Biochemist: The target is large ribosomal subunit protein uL29: MAILYTEEIRDMTPAERAAELEELETELLNARAVQAAGGAPENPGRVGELRTTIARIKTIQNEEGDDVSGDDVEAADTQE

The starting antibody Fv, numbered sequentially along its heavy (HC) and light (LC) chains, is: VH: QITLKESGPTLVKPTQTLTLTCTVSGFKLKYRDIHWIRQPPGKALEWLGVIWKGGDTDYNAAFMSRLTITKDNSKNQVVLTMNNMDPVDTATYYCARASLVKMYLDYWGQGTLVTVSS VL: DIQMTQSPSSLSASVGDRVTITCKASQDISDDLAWYQQKPGKAPKLLIYDAIFRATGVPDRFSGSGYGTDFTFTISSLQPEDIATYFCQQYYELPFTFGQGTKLEIK

This is the structural model for those sequences.
């Protein structure tokens, strides 16, 4: 169902959360790139799951005090 | 850095049981699915089975009667057991990690050649 | 089970040539197709995933295209280090299945 649940994300180290976030953000960018190039549209449910999971990780990084200073320029994206 | 490494015996006699261990590092086994694939010499890759992050398994129907995959998350180890080996099972055996979202195999172990002969 | 039929089974080309390998699925697999490079004695290395995206660190000369049943893998300008066998793989459903491979040699 969900790609990652809240309790799974909390069980990760800061480095693990950053790595999973990078993978998910790449998948989301790829889905947008396919649609922009006129390719087959990505499953809307999957895009929604990606966005939700990315938001969960970012929320937990903040709650846990993870050091994300180098990547924090999109902190205000509030992607939902 | 993400790595997977297969270990175990390289020579097995017909009818014996093969046990291979895949040791992973650079990620927690608890959060990723691990697949086993083999490649007979000069032939195509054959998918054997998967152990899902939650511990459930799925096997290729051609092998399911003699195949077991288990894991120990605390040791970052996945174990393949294949009963009743036959010379046709001679192959290089690989473990591989699935991507988080789409299930392509993003990292593979180096493989271990298992020879089954009398 | 979904069958993956790859062609050609072997080919020989010169450095600088454009190389094209095709893969056909026996049913619609959407974009759930990967391409791997395997050098002798080594594990497969992921080159292309979701039919069109290059994996991290893969040179720009490698590309993929296709959707549904017909897929193409292209090396735009063949290099000597590209000698290998290339495989497609579907991950639309279990069991995962692979093409038989294309052995690429330099003339």
């Amino acid at each position: 169902m969900a790609i990652l649940y809240t309790e799974e994300i909390r069980d990760m180290t800061p480095a693990e959360r950053a790595a999973e976030l990078e993978e998910l953000e790449t998948e989301l960018l790829n889905a947008r790139a396919v649609q922009a190039a006129g390719g087959a549209p990505e499953n809307p449910g999957r895009v929604g799951e990606l966005r939700t999971t990315i938001a969960r990780i970012k929320t937990i990084q903040n709650e846990e005090g993870d050091d994300v200073s180098g990547d924090d320029v999109e902190a205000a994206d509030t992607q939902e | 850095q993400i790595t997977l490494k297969e270990s175990g015996p390289t020579l097995v006699k017909p009818t014996q049981t093969l046990t291979l261990t895949c040791t992973v590092s650079g990620f927690k086994l608890k959060y990723r699915d691990i697949h086993w694939i083999r490649q007979p010499p000069g032939k195509a890759l054959e998918w054997l089975g998967v152990i899902w992050k939650g511990g459930d398994t799925d096997y290729n129907a051609a092998f399911m009667s003699r195949l077991t995959i288990t894991k120990d998350n605390s040791k970052n180890q996945v174990v393949l057991t294949m009963n009743n080996m036959d010379p046709v099972d001679t192959a290089t055996y690989y473990c591989a990690r699935a991507s988080l979202v789409k299930m392509y195999l993003d990292y593979w172990g180096q493989g271990t050649l298992v020879t089954v002969s009398s | 089970d979904i069958q993956m039929t790859q062609s050609p089974s072997s080919l020989s080309a010169s450095v600088g040539d454009r190389v094209t390998i095709t893969c056909k699925a026996s049913q619609d697999i959407s974009d759930d197709l990967a391409w791997y490079q395997q050098k002798p004695g080594k594990a497969p290395k992921l080159l292309i995933y979701d039919a069109i995206f290059r994996a991290t660190g893969v040179p720009d000369r490698f590309s993929g295209s296709g959707y549904g049943t017909d897929f193409t893998f292209t090396i735009s300008s063949l290099q000597p280090e590209d000698i290998a066998t290339y495989f497609c793989q579907q991950y639309y459903e279990l069991p995962f299945t692979f093409g038989q491979g294309t052995k690429l040699e330099i003339k």

Structural biologist: All structures and binding outcomes here are computed predictions, not measurements.

Biochemist: Does HC Y31→F with R32→D reduce affinity?

Structural biologist: Yes, predicted affinity falls. Neither this candidate nor the start has a reliable placement on the target, so contacts cannot say why. The start remains the baseline.

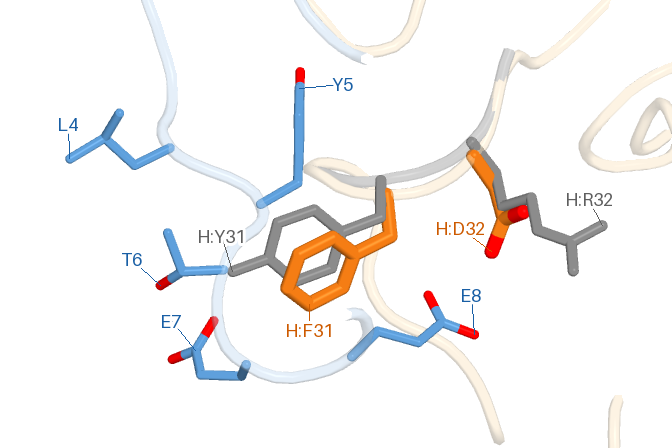
HC Y31→F and R32→D near target L4 through E8, with the old binder laid onto the new pose, old side chains gray, new ones orange and target residues blue. These views use one predicted model apiece and draw its polar contacts as dashes; the text goes by what most predictions agree on, which may be fewer bonds.

Biochemist: Does HC Y31→F with Y104→R outperform the baseline?

Structural biologist: Yes, by a large predicted margin, and it becomes the baseline. A defined pose emerges: HC F31 rests against target E8, D11 and M12, and HC R104 forms a salt bridge with target E27. Positive charge plausibly suits this acidic helix, though neither change can be credited alone.

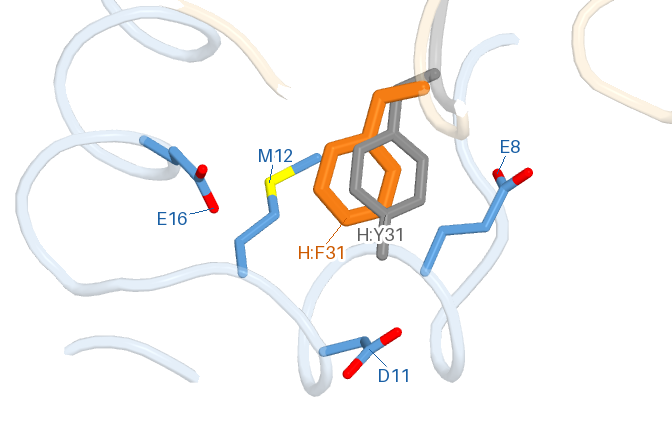
HC Y31→F beside target E8, D11, M12 and E16.

Biochemist: Are HC S99→T and R104→I with LC F53→Y beneficial, detrimental or neutral?

Structural biologist: Strongly detrimental, as modelled. In the baseline, HC S99 grazes target E23, HC R104 pairs with target E27, and LC F53 lies against target N30 and V34. The candidate has no dependable pose, perhaps partly because isoleucine cannot make that salt bridge.

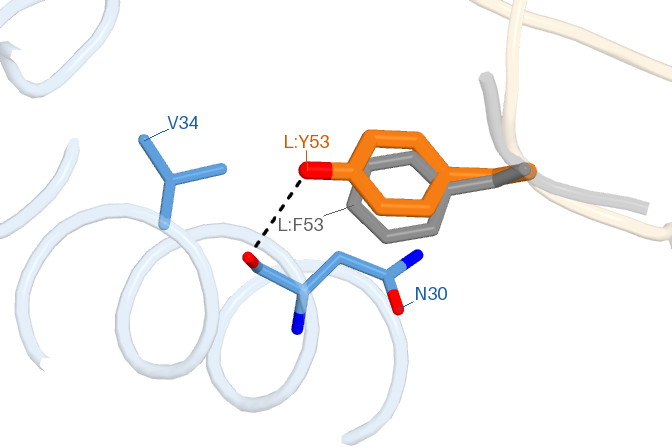
LC F53→Y beside target N30 and V34.

Biochemist: Do HC R32→K, V101→W and D106→N with LC F53→T weaken binding?

Structural biologist: Yes, predicted binding weakens, and the placement becomes uncertain. Beforehand, HC R32 bridges to target E20 and E23, HC V101 touches target E27, and HC D106 sits near the like-charged target E23. Tryptophan's bulk or losing the LC F53 ring may outweigh any relief of repulsion.

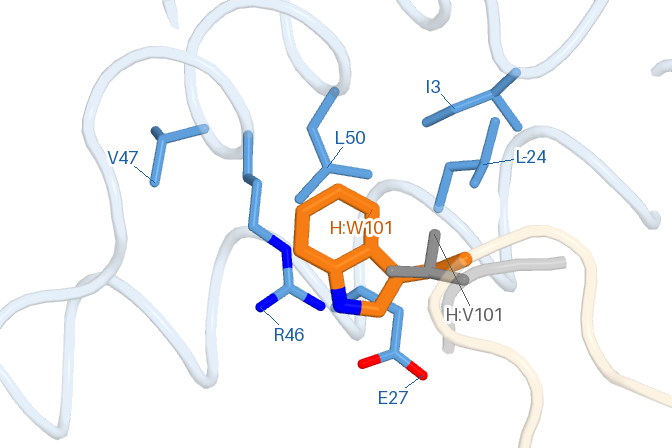
HC V101→W among target I3, L24, E27, R46 and L50.

Biochemist: Does a candidate with HC K53→I, V101→I and K102→S beat the baseline?

Structural biologist: No, it is predicted to do far worse and lacks a trustworthy pose. In the baseline, HC K53 hydrogen-bonds to the target's I3 backbone and pairs with its E8, while HC V101 meets target E27 and HC K102 brushes target E42. Removing two positive charges probably hurts against so acidic a surface.

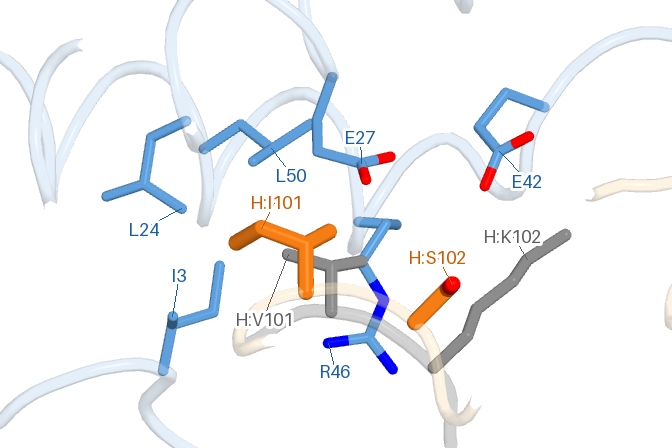
HC V101→I and K102→S, laid onto the earlier pose, near target I3, E27, E42 and R46.

Biochemist: How would you label HC L100→F with LC Y49→F and F53→L?

Structural biologist: Detrimental in the prediction. HC F100 keeps leucine's contacts with target L4, E20, E23 and L24 and adds I3, but its backbone hydrogen bond moves from target E23 to R46. LC L53 still meets target N30 and V34. LC F49, lacking a hydroxyl, loses the hydrogen bond to target N30. The extra packing may not repay the disturbed bonds.

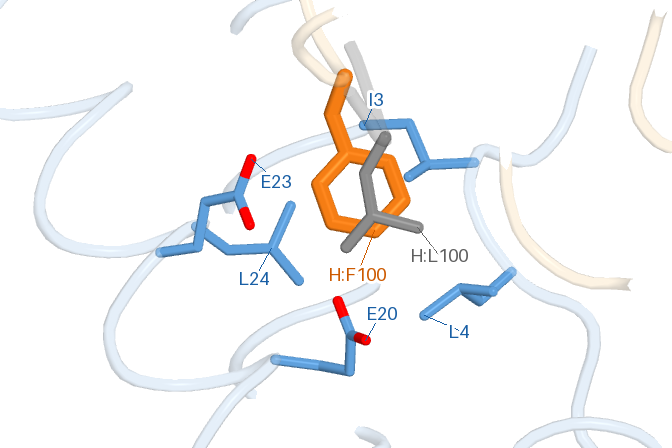
HC L100→F among target I3, L4, E20, E23 and L24.

Biochemist: Do HC F31→N and R104→Q with LC F53→I lower affinity?

Structural biologist: Yes, computed affinity drops sharply, with no clear pose. The changes remove the rings lying against target M12 and V34, plus the charge facing target E27. Glutamine can hydrogen-bond but cannot form a salt bridge; any of these losses could matter.

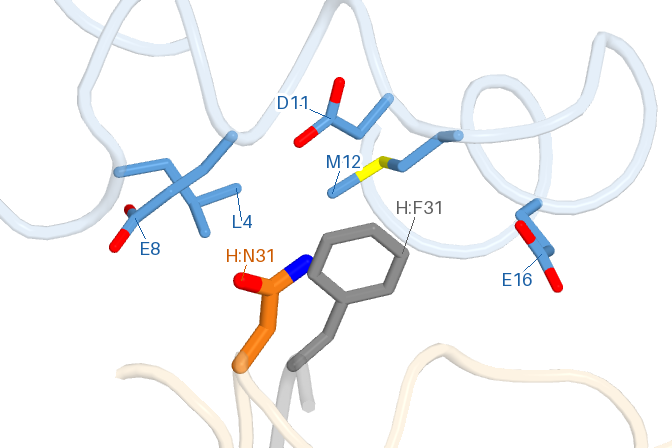
HC F31→N near target L4, E8, D11, M12 and E16.

Biochemist: Does HC K28→R with K53→R outperform the baseline?

Structural biologist: Yes, it is predicted to bind better, and both changes carry forward. HC R28 keeps the salt bridge to target E16 and adds a hydrogen bond to the target's D11 backbone. HC R53 retains target E8 and I3 and also bonds to the target's A2 backbone. Arginine's broad, donor-rich tip probably helps it engage acid and backbone together.

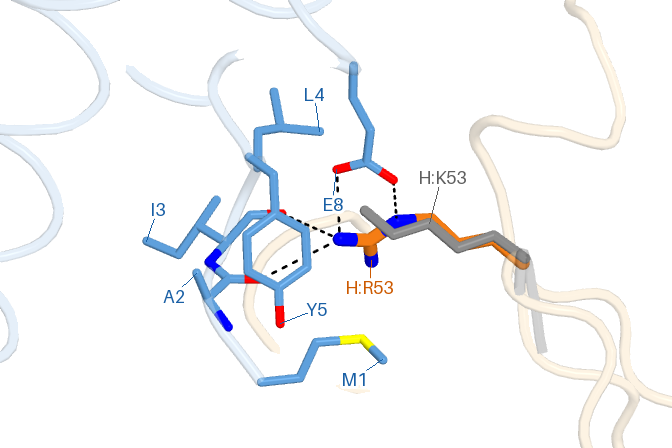
HC K53→R beside target A2, I3, L4 and E8.

Biochemist: Which label fits HC R28→Y, R32→K and R104→G with LC Y49→L?

Structural biologist: Highly detrimental, as predicted, and the pose shifts. HC K32 preserves the bridges to target E20 and E23, but HC Y28 merely leans on target E16 and A19, and HC G104 loses target E27. LC L49 gives up the bond to target N30 and only skims target R46. Losing several polar anchors is a likely cause.

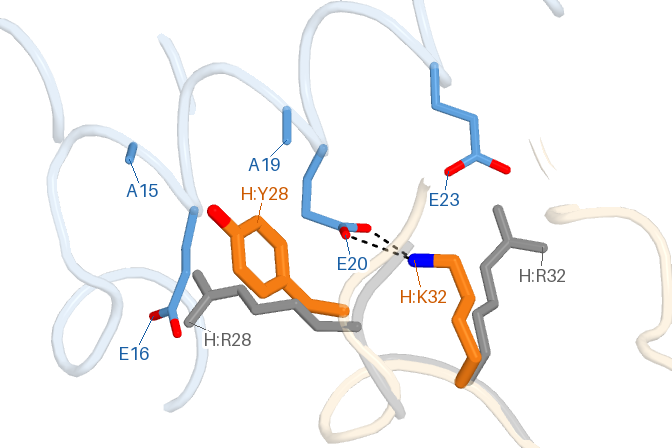
HC R28→Y and R32→K near target E16, A19, E20 and E23, with the old binder laid onto the new pose.

Biochemist: Does LC Y49→D with F53→N reduce affinity?

Structural biologist: Yes, expected affinity falls steeply. LC D49 loses the hydrogen bond to target N30 and finds no lasting partner. LC N53 keeps target N30 but loses V34. Short polar side chains seem poorly suited to reaching and covering this partly nonpolar patch.

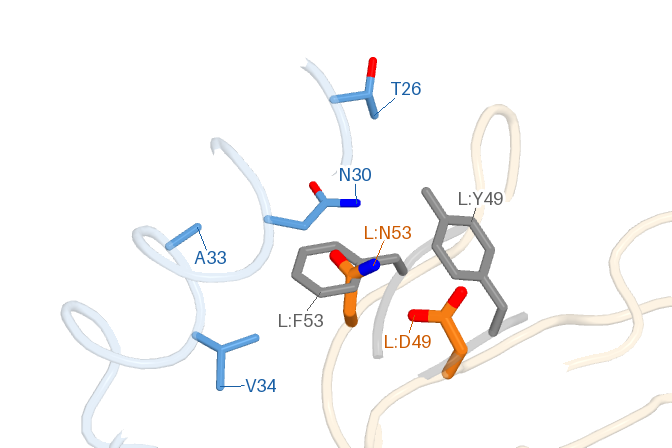
LC F53→N and Y49→D near target T26, N30, A33 and V34.

Biochemist: Does HC F31→W with LC D32→S, F53→L and Y92→W bind better than the baseline?

Structural biologist: No, modelled binding is much worse. HC W31 keeps target E8, D11 and M12 but loses E16. LC W92 loses tyrosine's hydrogen bond and packing with target E42. LC L53 retains target N30 and V34, and LC position 32 has no stable contact either way. The larger rings may fit poorly, though neither is tested alone.

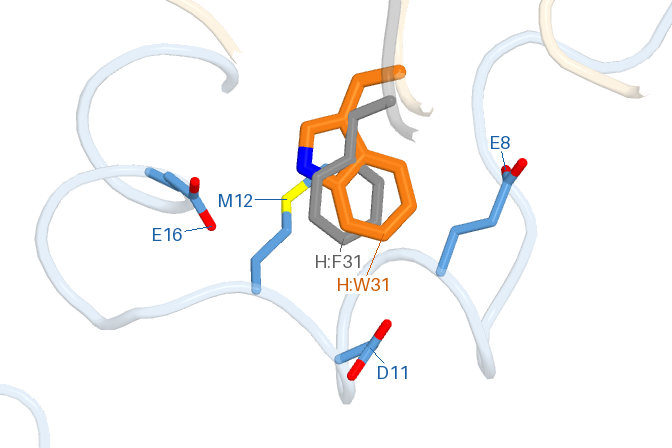
HC F31→W beside target E8, D11, M12 and E16.

Biochemist: Are HC K30→N and R53→N with LC F53→Y beneficial, detrimental or neutral?

Structural biologist: Very detrimental in the prediction, leaving the pose unresolved. Neutral asparagines cannot replace the salt bridges from HC K30 to target D11 and from HC R53 to target E8. That may explain it, although the added hydroxyl near target N30 and V34 could contribute.

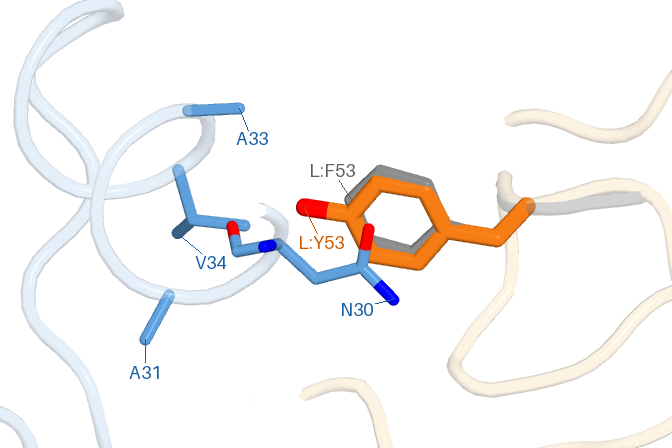
LC F53→Y, laid onto the earlier pose, near target N30, A31, A33 and V34.

Biochemist: Does HC R32→F with LC Y92→H weaken binding?

Structural biologist: Yes, predicted binding weakens greatly. HC F32 trades salt bridges with target E20 and E23 for simple packing against E20, and LC H92 lets go of target E42. Target E23 also loses its contacts with HC R97 and L100, suggesting that HC R32 supports a wider network.

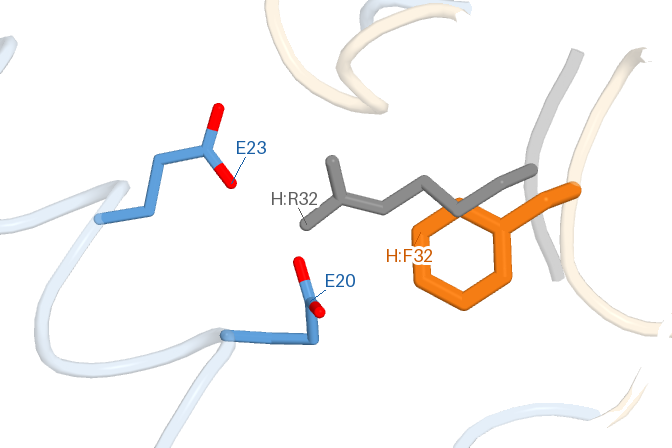
HC R32→F beside target E20 and E23.

Biochemist: Do HC G54→N and L100→I with LC E93→S and F96→L outperform the baseline?

Structural biologist: Yes, computed binding improves, making this the baseline. HC I100 keeps its packing with target L4, E23 and L24 and its backbone bond to target E23, but loses target E20. The other changed positions make no persistent target contact before or after, so the contacts leave the gain unexplained.

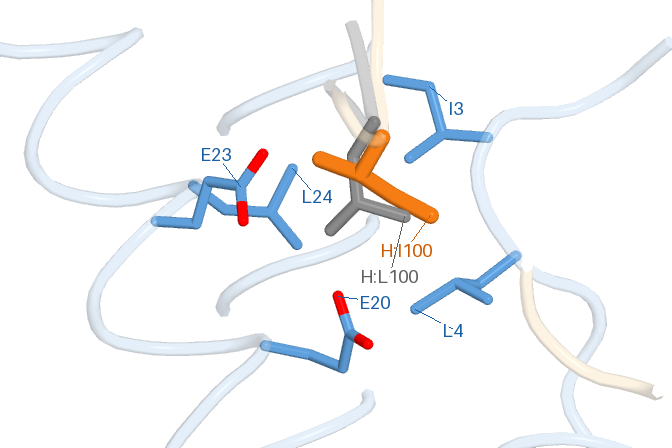
HC L100→I among target I3, L4, E20, E23 and L24.

Biochemist: What label goes with HC L29→I, S99→T and I100→L?

Structural biologist: Beneficial, as modelled, and the changes are kept. Restored HC L100 regains target E20, and neighboring HC V101 now touches target R46. HC T99 grazes target E23 as serine does, while HC position 29 still has no stable target contact. With the changes bundled, this doesn't establish that leucine beats isoleucine.

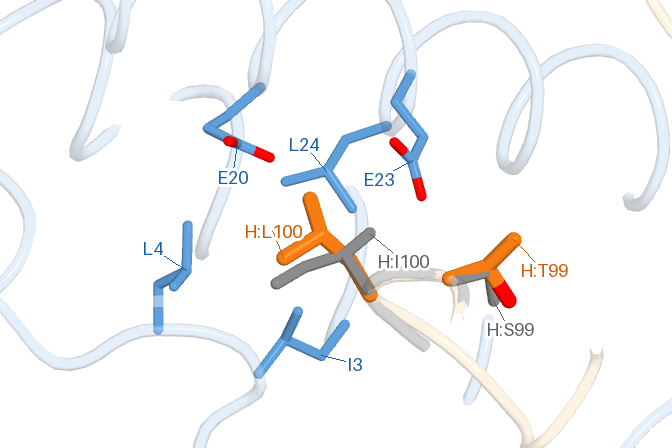
HC I100→L and S99→T near target I3, L4, E20, E23 and L24.

Biochemist: Which design is best overall?

Structural biologist: That last candidate, predicted to bind far better than the start: VH: QITLKESGPTLVKPTQTLTLTCTVSGFRIKFRDIHWIRQPPGKALEWLGVIWRNGDTDYNAAFMSRLTITKDNSKNQVVLTMNNMDPVDTATYYCARATLVKMRLDYWGQGTLVTVSS VL: DIQMTQSPSSLSASVGDRVTITCKASQDISDDLAWYQQKPGKAPKLLIYDAIFRATGVPDRFSGSGYGTDFTFTISSLQPEDIATYFCQQYYSLPLTFGQGTKLEIK

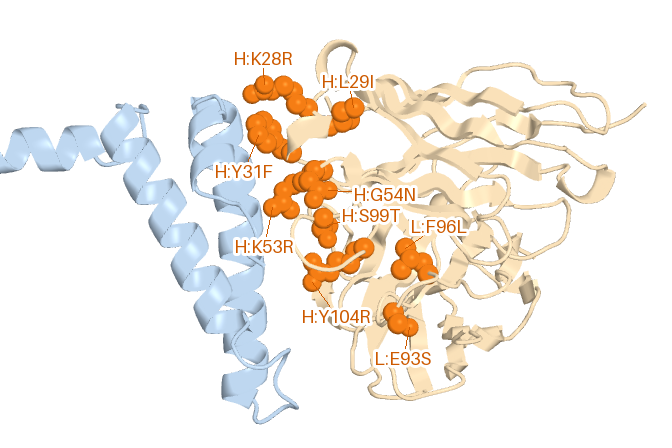
The final complex, with the target pale blue, the binder pale orange and side chains that differ from the start as orange spheres.

Biochemist: What does this target want from a binder?

Structural biologist: The predictions favor positive side chains facing its acids: HC R28 at target E16, HC K30 at target D11, HC R32 at target E20 and E23, HC R53 at target E8, HC K102 at target E42 and HC R104 at target E27. At HC 28 and 53, taken together, they prefer arginine to lysine.

They also favor nonpolar packing among those charges: HC F31 against target M12, leucine or isoleucine at HC 100 against target L4 and L24, HC V101 against target I3, and LC F53 against target V34. Tyrosine at LC 49 supplies a hydrogen bond to target N30.

The predictions disfavor candidates that remove the positive charges, enlarge HC 31, 100 or 101, shorten LC 49 and 53 to polar residues, or replace LC Y92. Every candidate combines changes, so these patterns are firmer than the verdict on any single position.